Scientist: The target is a cupin 2 conserved barrel domain-containing protein from Bacteroidia, possibly just one domain of it: MKGELNSKILVNRPDKQVVLTIIHKDTEIDSFQSDDSVTLFVVGGKLKLHTRKESIILKEGQLLKLHKKVNYSFTTWKETVFLLTIVNR

The starting binder is a nanobody, numbered sequentially along its chain: QVQLQESGGGLVQAGGSLRLSCAASGRGFSDYDMGWFRQAPGKEREFVAAITGIVNLIKYVDSVKGRFTISRDNSKNTVYLEMNSLKPEDTAVYYCGANTEDYVHFTEPSGYDYWGQGTQVTVSS

Predicted complex (target, then binder):
């Protein structure tokens, strides 16, 4: 796997983006926050999401709708592939 | 073809704050991954902070976490670095980099296709 993160834009429309993200094992993404409607779907691997209040573990095949305006950080234990779907009204 | 121009550097005392800006020319700014790097005399260019295009995933080098904040404004084609609690060790020329390809190599200068000229930040003790 080249780099700590690989991403590919699958859909880039004014009202909708879908981005495939591949994160190397033992990687931390320090911040993600959106004013838009965002869902996260784990295609493979395992992803831990952290907020100020809690942490949530998503495994392969699981989906989470992220809260608007909440800051998340992500960590992995193994190579993890997920989709971010962003809907802008 | 992307052109990048940093601004906002200067001389500041330890504990102070600065806000760097990097203005980008060209189309498709919102798709670009943007990074801040810095280079002190006699050292190689090192990673500071990065923000991906579209989804805005953010990463920092450990030494600046909690003190620096990267952000972008796609309407102004500009990426920012807000630097607080500055230390003499932060003294360097700060460079803005852009990656216009799918592949992202956040912490490596080789992952960025375009660079600005740099802006000097000097933190006195």
């Amino acid at each position: 796997m080249k780099g700590e993160l690989n991403s590919k834009i699958l859909v880039n429309r004014p009202d909708k983006q879908v981005v495939l993200t591949i994160i190397h094992k033992d990687t931390e993404i320090d911040s993600f926050q959106s004013d838009d409607s965002v869902t996260l779907f784990v295609v493979g691997g395992k992803l831990k999401l952290h907020t100020r209040k809690e942490s949530i573990i998503l495994k392969e095949g699981q989906l989470l709708k992220l809260h608007k305006k909440v800051n998340y950080s992500f960590t992995t234990w193994k190579e993890t592939v997920f989709l971010l779907t962003i809907v802008n009204r | 073809q992307v052109q990048l121009q940093e601004s906002g550097g200067g001389l500041v005392q330890a504990g102070g704050s600065l806000r760097l800006s990097c203005a980008a020319s060209g189309r498709g700014f919102s798709d670009y991954d943007m990074g801040w790097f810095r280079q002190a005399p006699g050292k190689e260019r090192e990673f500071v902070a990065a923000i991906t295009g579209i989804v805005n995933l953010i990463k920092y080098v450990d030494s600046v976490k909690g003190r620096f904040t990267i952000s972008r404004d796609n309407s102004k084609n500009t990426v920012y670095l807000e630097m607080n609690s500055l230390k003499p060790e932060d003294t360097a020329v700060y460079y803005c980099g852009a990656n216009t390809e799918d592949y992202v190599h956040f912490t490596e200068p080789s992952g960025y296709d375009y660079w600005g000229q740099g802006t000097q930040v000097t933190v006195s003790s």

Where do they meet?

Colleague: Mostly on the target's strands. The binder's CDR2 lies against hydrophobic target residues, including I9, V19, I29 and F32, and pairs backbones with D30 and S31. CDR3 runs along the target's N-terminal stretch, while framework Y60 and K65 meet its acidic E28 and D30 patch. Every structure and ranking here comes from computer prediction, not from an assay.

Scientist: Take I54->N in CDR2. The isoleucine rests against the target's I9, Q17 and V19.

Colleague: That mutant is a poorer predicted binder. Asparagine only grazes those residues, and the binder's D31 loses its hydrogen bond to target N12, although binder L57 picks up target L5. A polar amide probably covers this largely greasy patch less well.

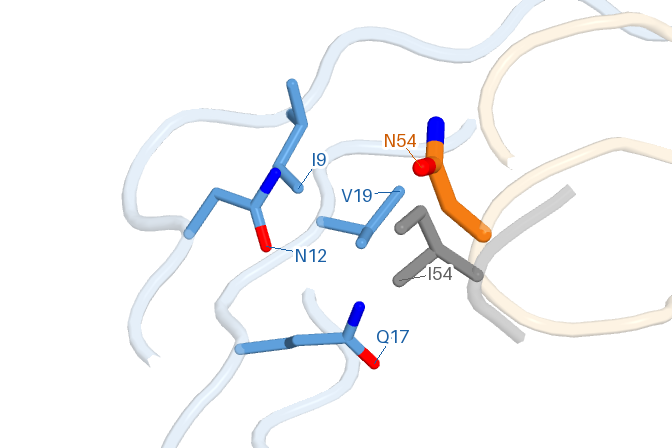
I54->N beside target I9, N12, Q17 and V19, with the old side chain gray, the new one orange and target residues blue. The close-ups each come from a single predicted structure, whose polar contacts are dashed; only those that persist from model to model count as bonds in the text.

Scientist: What about K59->R, where the lysine hydrogen-bonds to the backbone of target E28?

Colleague: The ranking is about the same. Arginine keeps that bond and adds salt bridges to target E4 and D30, perhaps too exposed to water to count for much. The parent, our best design so far, keeps lysine.

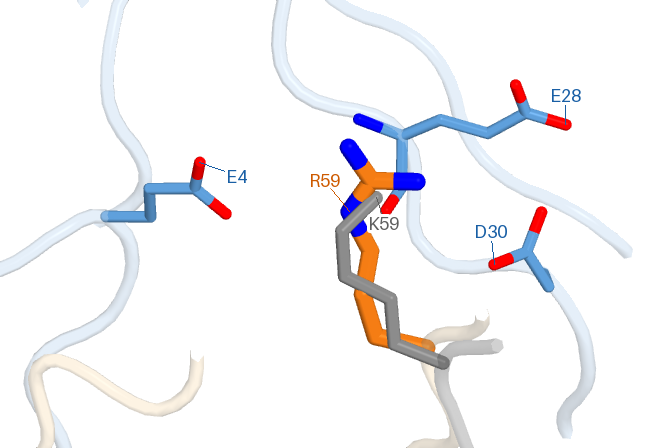
K59->R with target E4, E28 and D30.

Scientist: And T52->P/I54->P? T52 just brushes target L5, while I54 covers the I9 and V19 patch.

Colleague: It ranks far lower, and the complex cannot be placed with confidence. Proline restricts the backbone and has no amide hydrogen, so the pair may distort CDR2, but I can't apportion the damage.

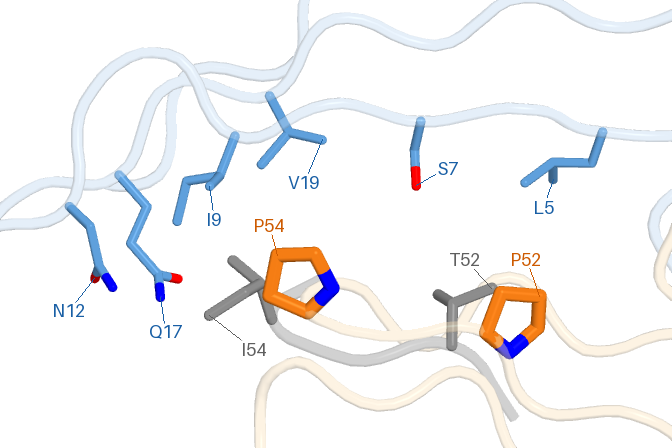
T52->P/I54->P near target L5, I9, Q17 and V19.

Scientist: Consider N56->L/F106->Y. N56 has only slight contact with target S31 and F32, and F106 in CDR3 leans on L5 and I29.

Colleague: This is a poorer predicted binder. L56 remains marginal. Y106 pairs backbones with target L5, touches L5, N6 and S7, and hydrogen-bonds to S7, but leaves I29. Losing that hydrophobic contact could outweigh the new bonds, or the cost could lie with the leucine.

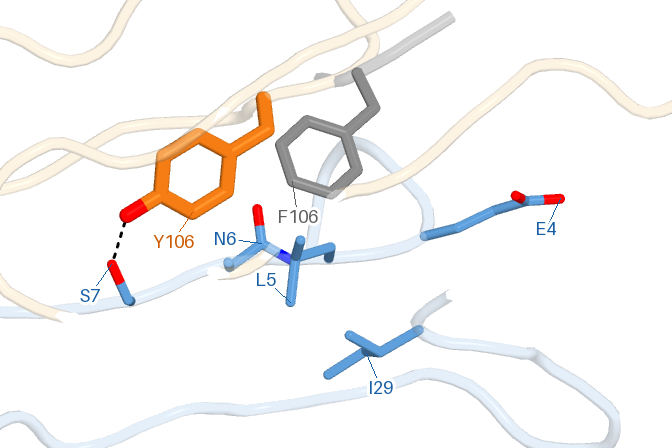
F106->Y among target L5, N6, S7 and I29.

Scientist: How does Y103->S fare? That CDR3 tyrosine sits against target N6.

Colleague: It ranks higher and becomes the parent. Serine itself hardly reaches N6, but the binder's H105 now contacts and hydrogen-bonds to target E4. Removing the bulky ring may let the loop settle more comfortably along the target.

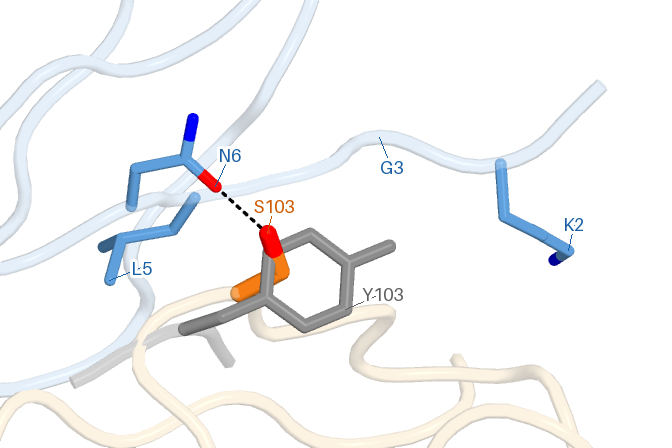
Y103->S with target K2, G3, L5 and N6.

Scientist: Then V55->I/I58->K. V55 touches target V19, L84 and I86, and I58 pairs backbones with D30 and S31 while resting on S31.

Colleague: A much poorer predicted binder, so the parent stands. I55 loses I86, while K58 preserves the backbone pairing. Binder L57 gains target F74, and H105 moves from target E4 to K2 and G3. Crowding at 55 or a charge at 58 might be responsible, but the edits aren't separated.

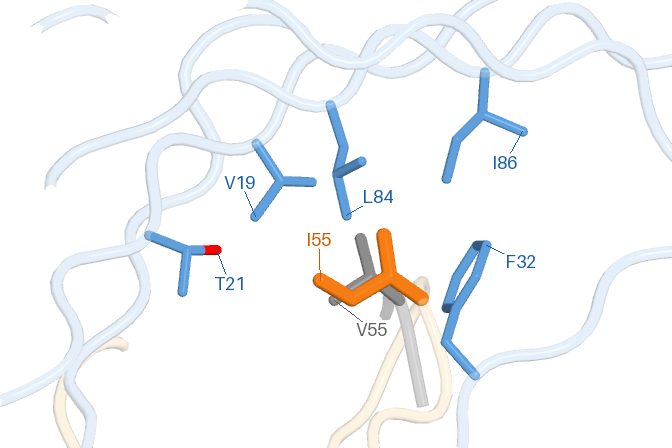
V55->I with target V19, L84 and I86.

Scientist: What of D31->T/V55->S? In this parent, CDR1's D31 only skims target I9 and N12, and V55 has its V19, L84 and I86 contacts.

Colleague: The mutant is a better predicted binder, and both edits carry forward. T31 settles against I9, S55 retains only V19, and the binder's D102 gains target K8. Threonine plausibly suits a hydrophobic neighbor better than aspartate does, and a smaller 55 may ease the fit. Either could account for the gain.

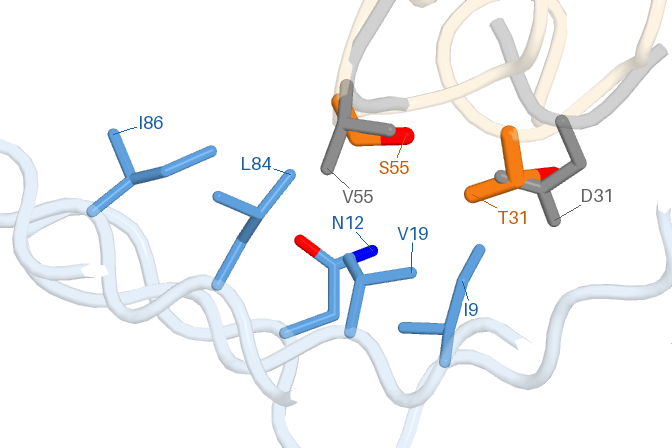
D31->T/V55->S with target I9, N12, V19, L84 and I86.

Scientist: Suppose we take T31->P/S103->A. T31 lies on target I9, and S103 is at the fringe of N6 and S7.

Colleague: The ranking falls sharply, and neither edit stays. P31 largely lets go of I9, while A103 is as peripheral as the serine was. Proline may bend CDR1 away, or the serine hydroxyl may matter, but such small contact changes don't explain so large a drop.

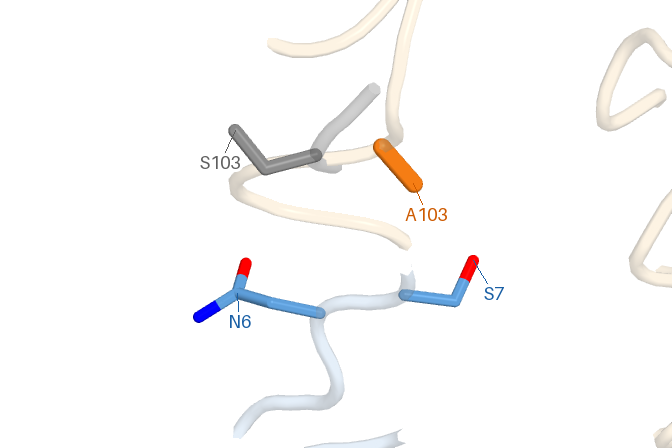
S103->A beside target N6 and S7.

Scientist: And H105->K? The histidine touches target E4 and hydrogen-bonds to it.

Colleague: There is no real change in rank, so histidine stays. Lysine forms a salt bridge with E4, and binder L57 adds target T21. One polar link to a loop residue seems to substitute for another.

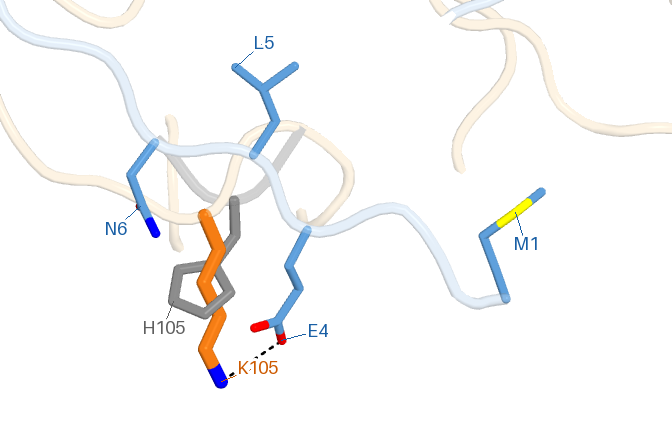
H105->K with target M1, E4, L5 and N6.

Scientist: What happens with I58->L/D102->Y? I58 provides the backbone pairing with target D30 and S31, and D102 lies against K8.

Colleague: That one ranks lower. L58 keeps the pairing and Y102 still touches K8, though binder K65 no longer rests against target D30. Leucine generally favors strand geometry less than isoleucine, and tyrosine removes a negative charge beside a lysine. Both are possible costs.

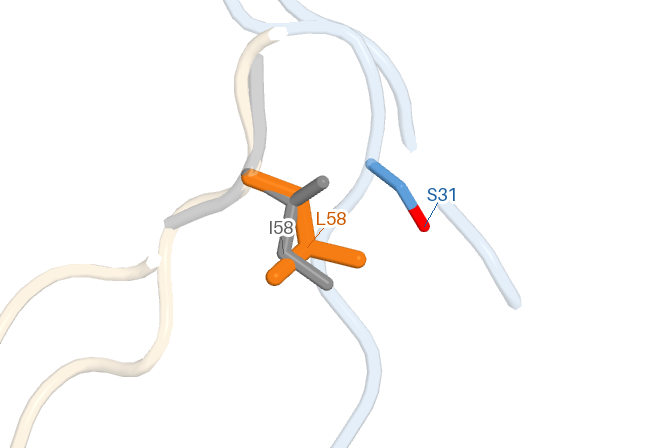
I58->L beside target S31.

Scientist: Take L57->V/D102->E. L57 nestles among target I29, F32 and F74, and D102 again meets K8.

Colleague: It is a far poorer predicted binder. E102 makes a salt bridge with K8, but V57 reaches only I29, losing the aromatic rings. I suspect valine is too short to fill that hydrophobic space, though the glutamate may share the blame.

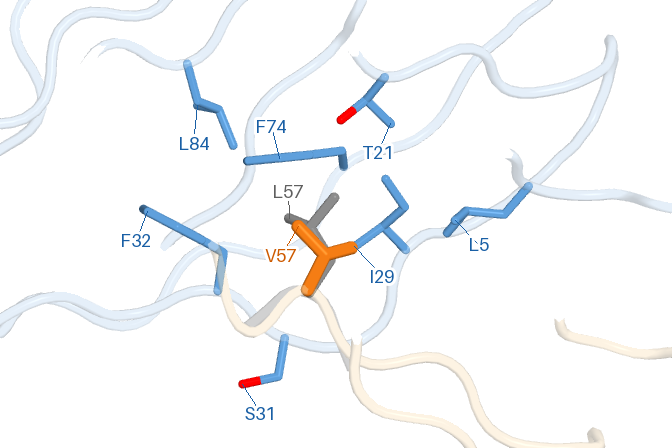
L57->V among target T21, I29, F32, F74 and L84.

Scientist: How about L57->I/V104->I? L57 has those same neighbors, and V104's backbone hydrogen-bonds to target N6.

Colleague: This ranks far below the parent, with no reliable placement of the binder, so there are no contacts to read. Like valine, isoleucine branches close to the backbone, which may fit position 57 badly. The extra bulk at 104 could also contribute.

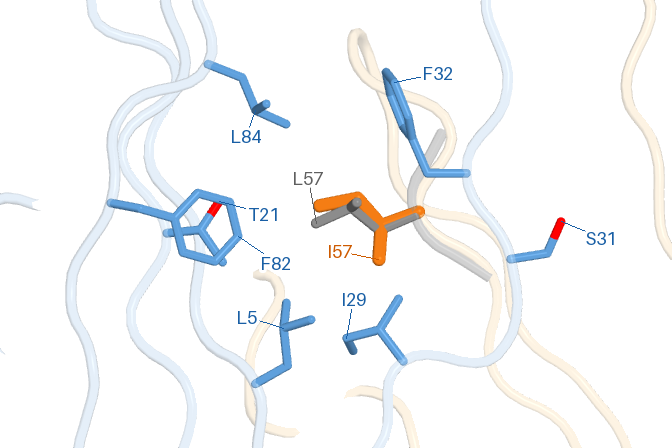
L57->I, laid onto the parent's pose, with target T21, I29, F32 and L84.

Scientist: Now T52->S/D102->G. The threonine is barely in reach of target L5, and the aspartate sits on K8.

Colleague: The result is a poorer predicted binder. S52 has no consistent target contact, and G102 leaves K8, only brushing S7. Glycine removes the acidic side chain and may loosen CDR3, while serine might support CDR2 less well.

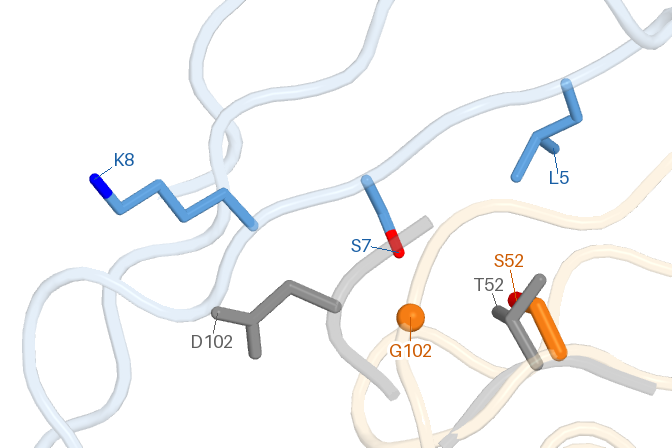
T52->S/D102->G near target L5, S7 and K8.

Scientist: What about H105->R/E108->K? H105 is bonded to target E4, and E108 has no lasting contact with the target.

Colleague: It ranks higher, and both edits enter the parent. R105 lies against target K2, while K108 stays clear. Elsewhere, binder D102 forms a salt bridge with K8, S103 hydrogen-bonds to S7, and L57 gains T21. CDR3 seems to seat better, but I can't credit either edit alone. Since lysine at 105 made no difference, positive charge there is probably not the whole explanation.

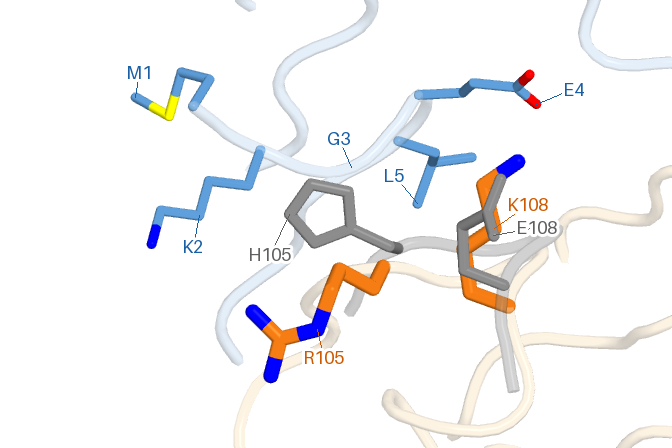
H105->R/E108->K with target K2, G3, E4 and L5.

Scientist: And R105->Y, replacing the arginine that lies along target K2?

Colleague: The mutant ranks lower, so arginine remains. Tyrosine rests on target E4 instead, and binder S103 loses its packing against N6 and S7 and its hydrogen bond to S7. The large ring may pull the loop out of position.

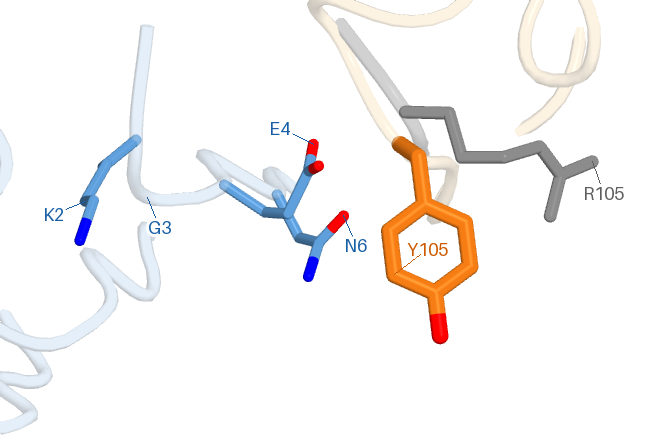
R105->Y with target K2, G3, E4 and N6.

Scientist: Consider S103->T/T107->N. S103 now fits against target N6 and S7, bonding to both through its backbone and also hydrogen-bonding to S7. T107 touches and hydrogen-bonds to E4.

Colleague: It comes out level with the parent, which is kept. T103 retains the packing and the S7 bonds, though not the bond to N6. N107 only grazes target G3 and E4. Threonine's hydroxyl can apparently stand in for serine's, and the E4 bond looks dispensable here.

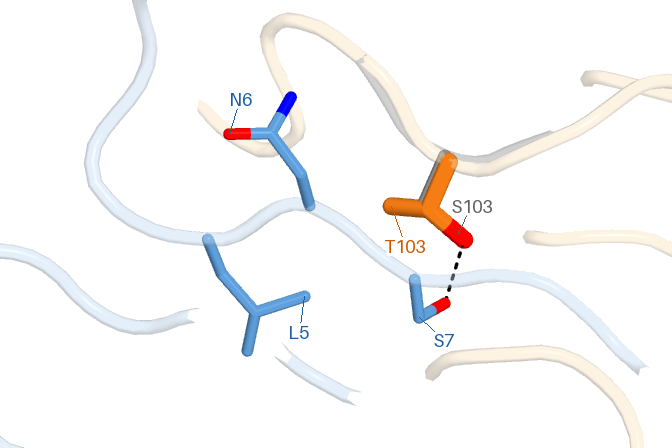
S103->T beside target L5, N6 and S7.

Scientist: And S103->I/T107->L, with the serine bonded to target N6 and S7 and the threonine to E4?

Colleague: That is a poorer predicted binder. I103 touches N6 and K8 but loses the hydrogen bonds, backbone pairing included. L107 touches E4 without bonding. Greasy side chains probably suit this polar stretch badly, though their separate effects are unknown.

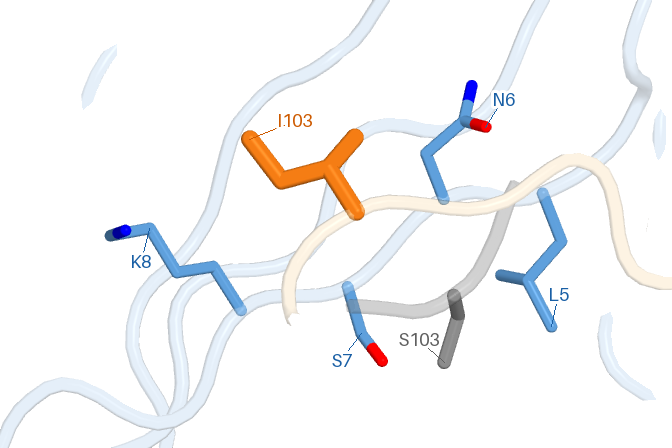
S103->I beside target L5, N6, S7 and K8.

Scientist: Which design is best overall?

Colleague: The one carrying D31->T/V55->S/Y103->S/H105->R/E108->K. It ranks far above the start, and its interface is predicted with confidence: QVQLQESGGGLVQAGGSLRLSCAASGRGFSTYDMGWFRQAPGKEREFVAAITGISNLIKYVDSVKGRFTISRDNSKNTVYLEMNSLKPEDTAVYYCGANTEDSVRFTKPSGYDYWGQGTQVTVSS

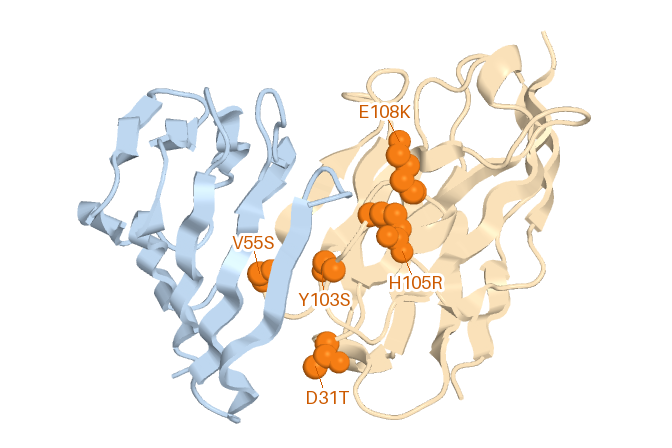
The final complex, target pale blue and binder pale orange, with side chains that differ from the start as orange spheres.

Scientist: So what does this target want from a binder?

Colleague: The predictions favor a hydrophobic center in CDR2, with isoleucine at 54 over target I9, Q17 and V19, and leucine at 57 among T21, I29, F32 and L84. Beside these, the best design has a small serine at 55, threonine at 31 against target I9, and phenylalanine at 106 on L5. Binder I58 pairs backbones with target D30 and S31, while K59, Y60 and K65 hold the acidic E28 and D30 patch.

In CDR3 they favor aspartate at 102 facing target K8, a small hydroxyl side chain at 103 against N6 and S7, and arginine at 105 by K2, accompanied by lysine at 108. They disfavor asparagine at 54 and tyrosine at 103 or 105. Prolines in CDR1 or CDR2, and valine or isoleucine at 57, also look risky, though each appears only in paired edits. An extra salt bridge is no guarantee of stronger predicted binding.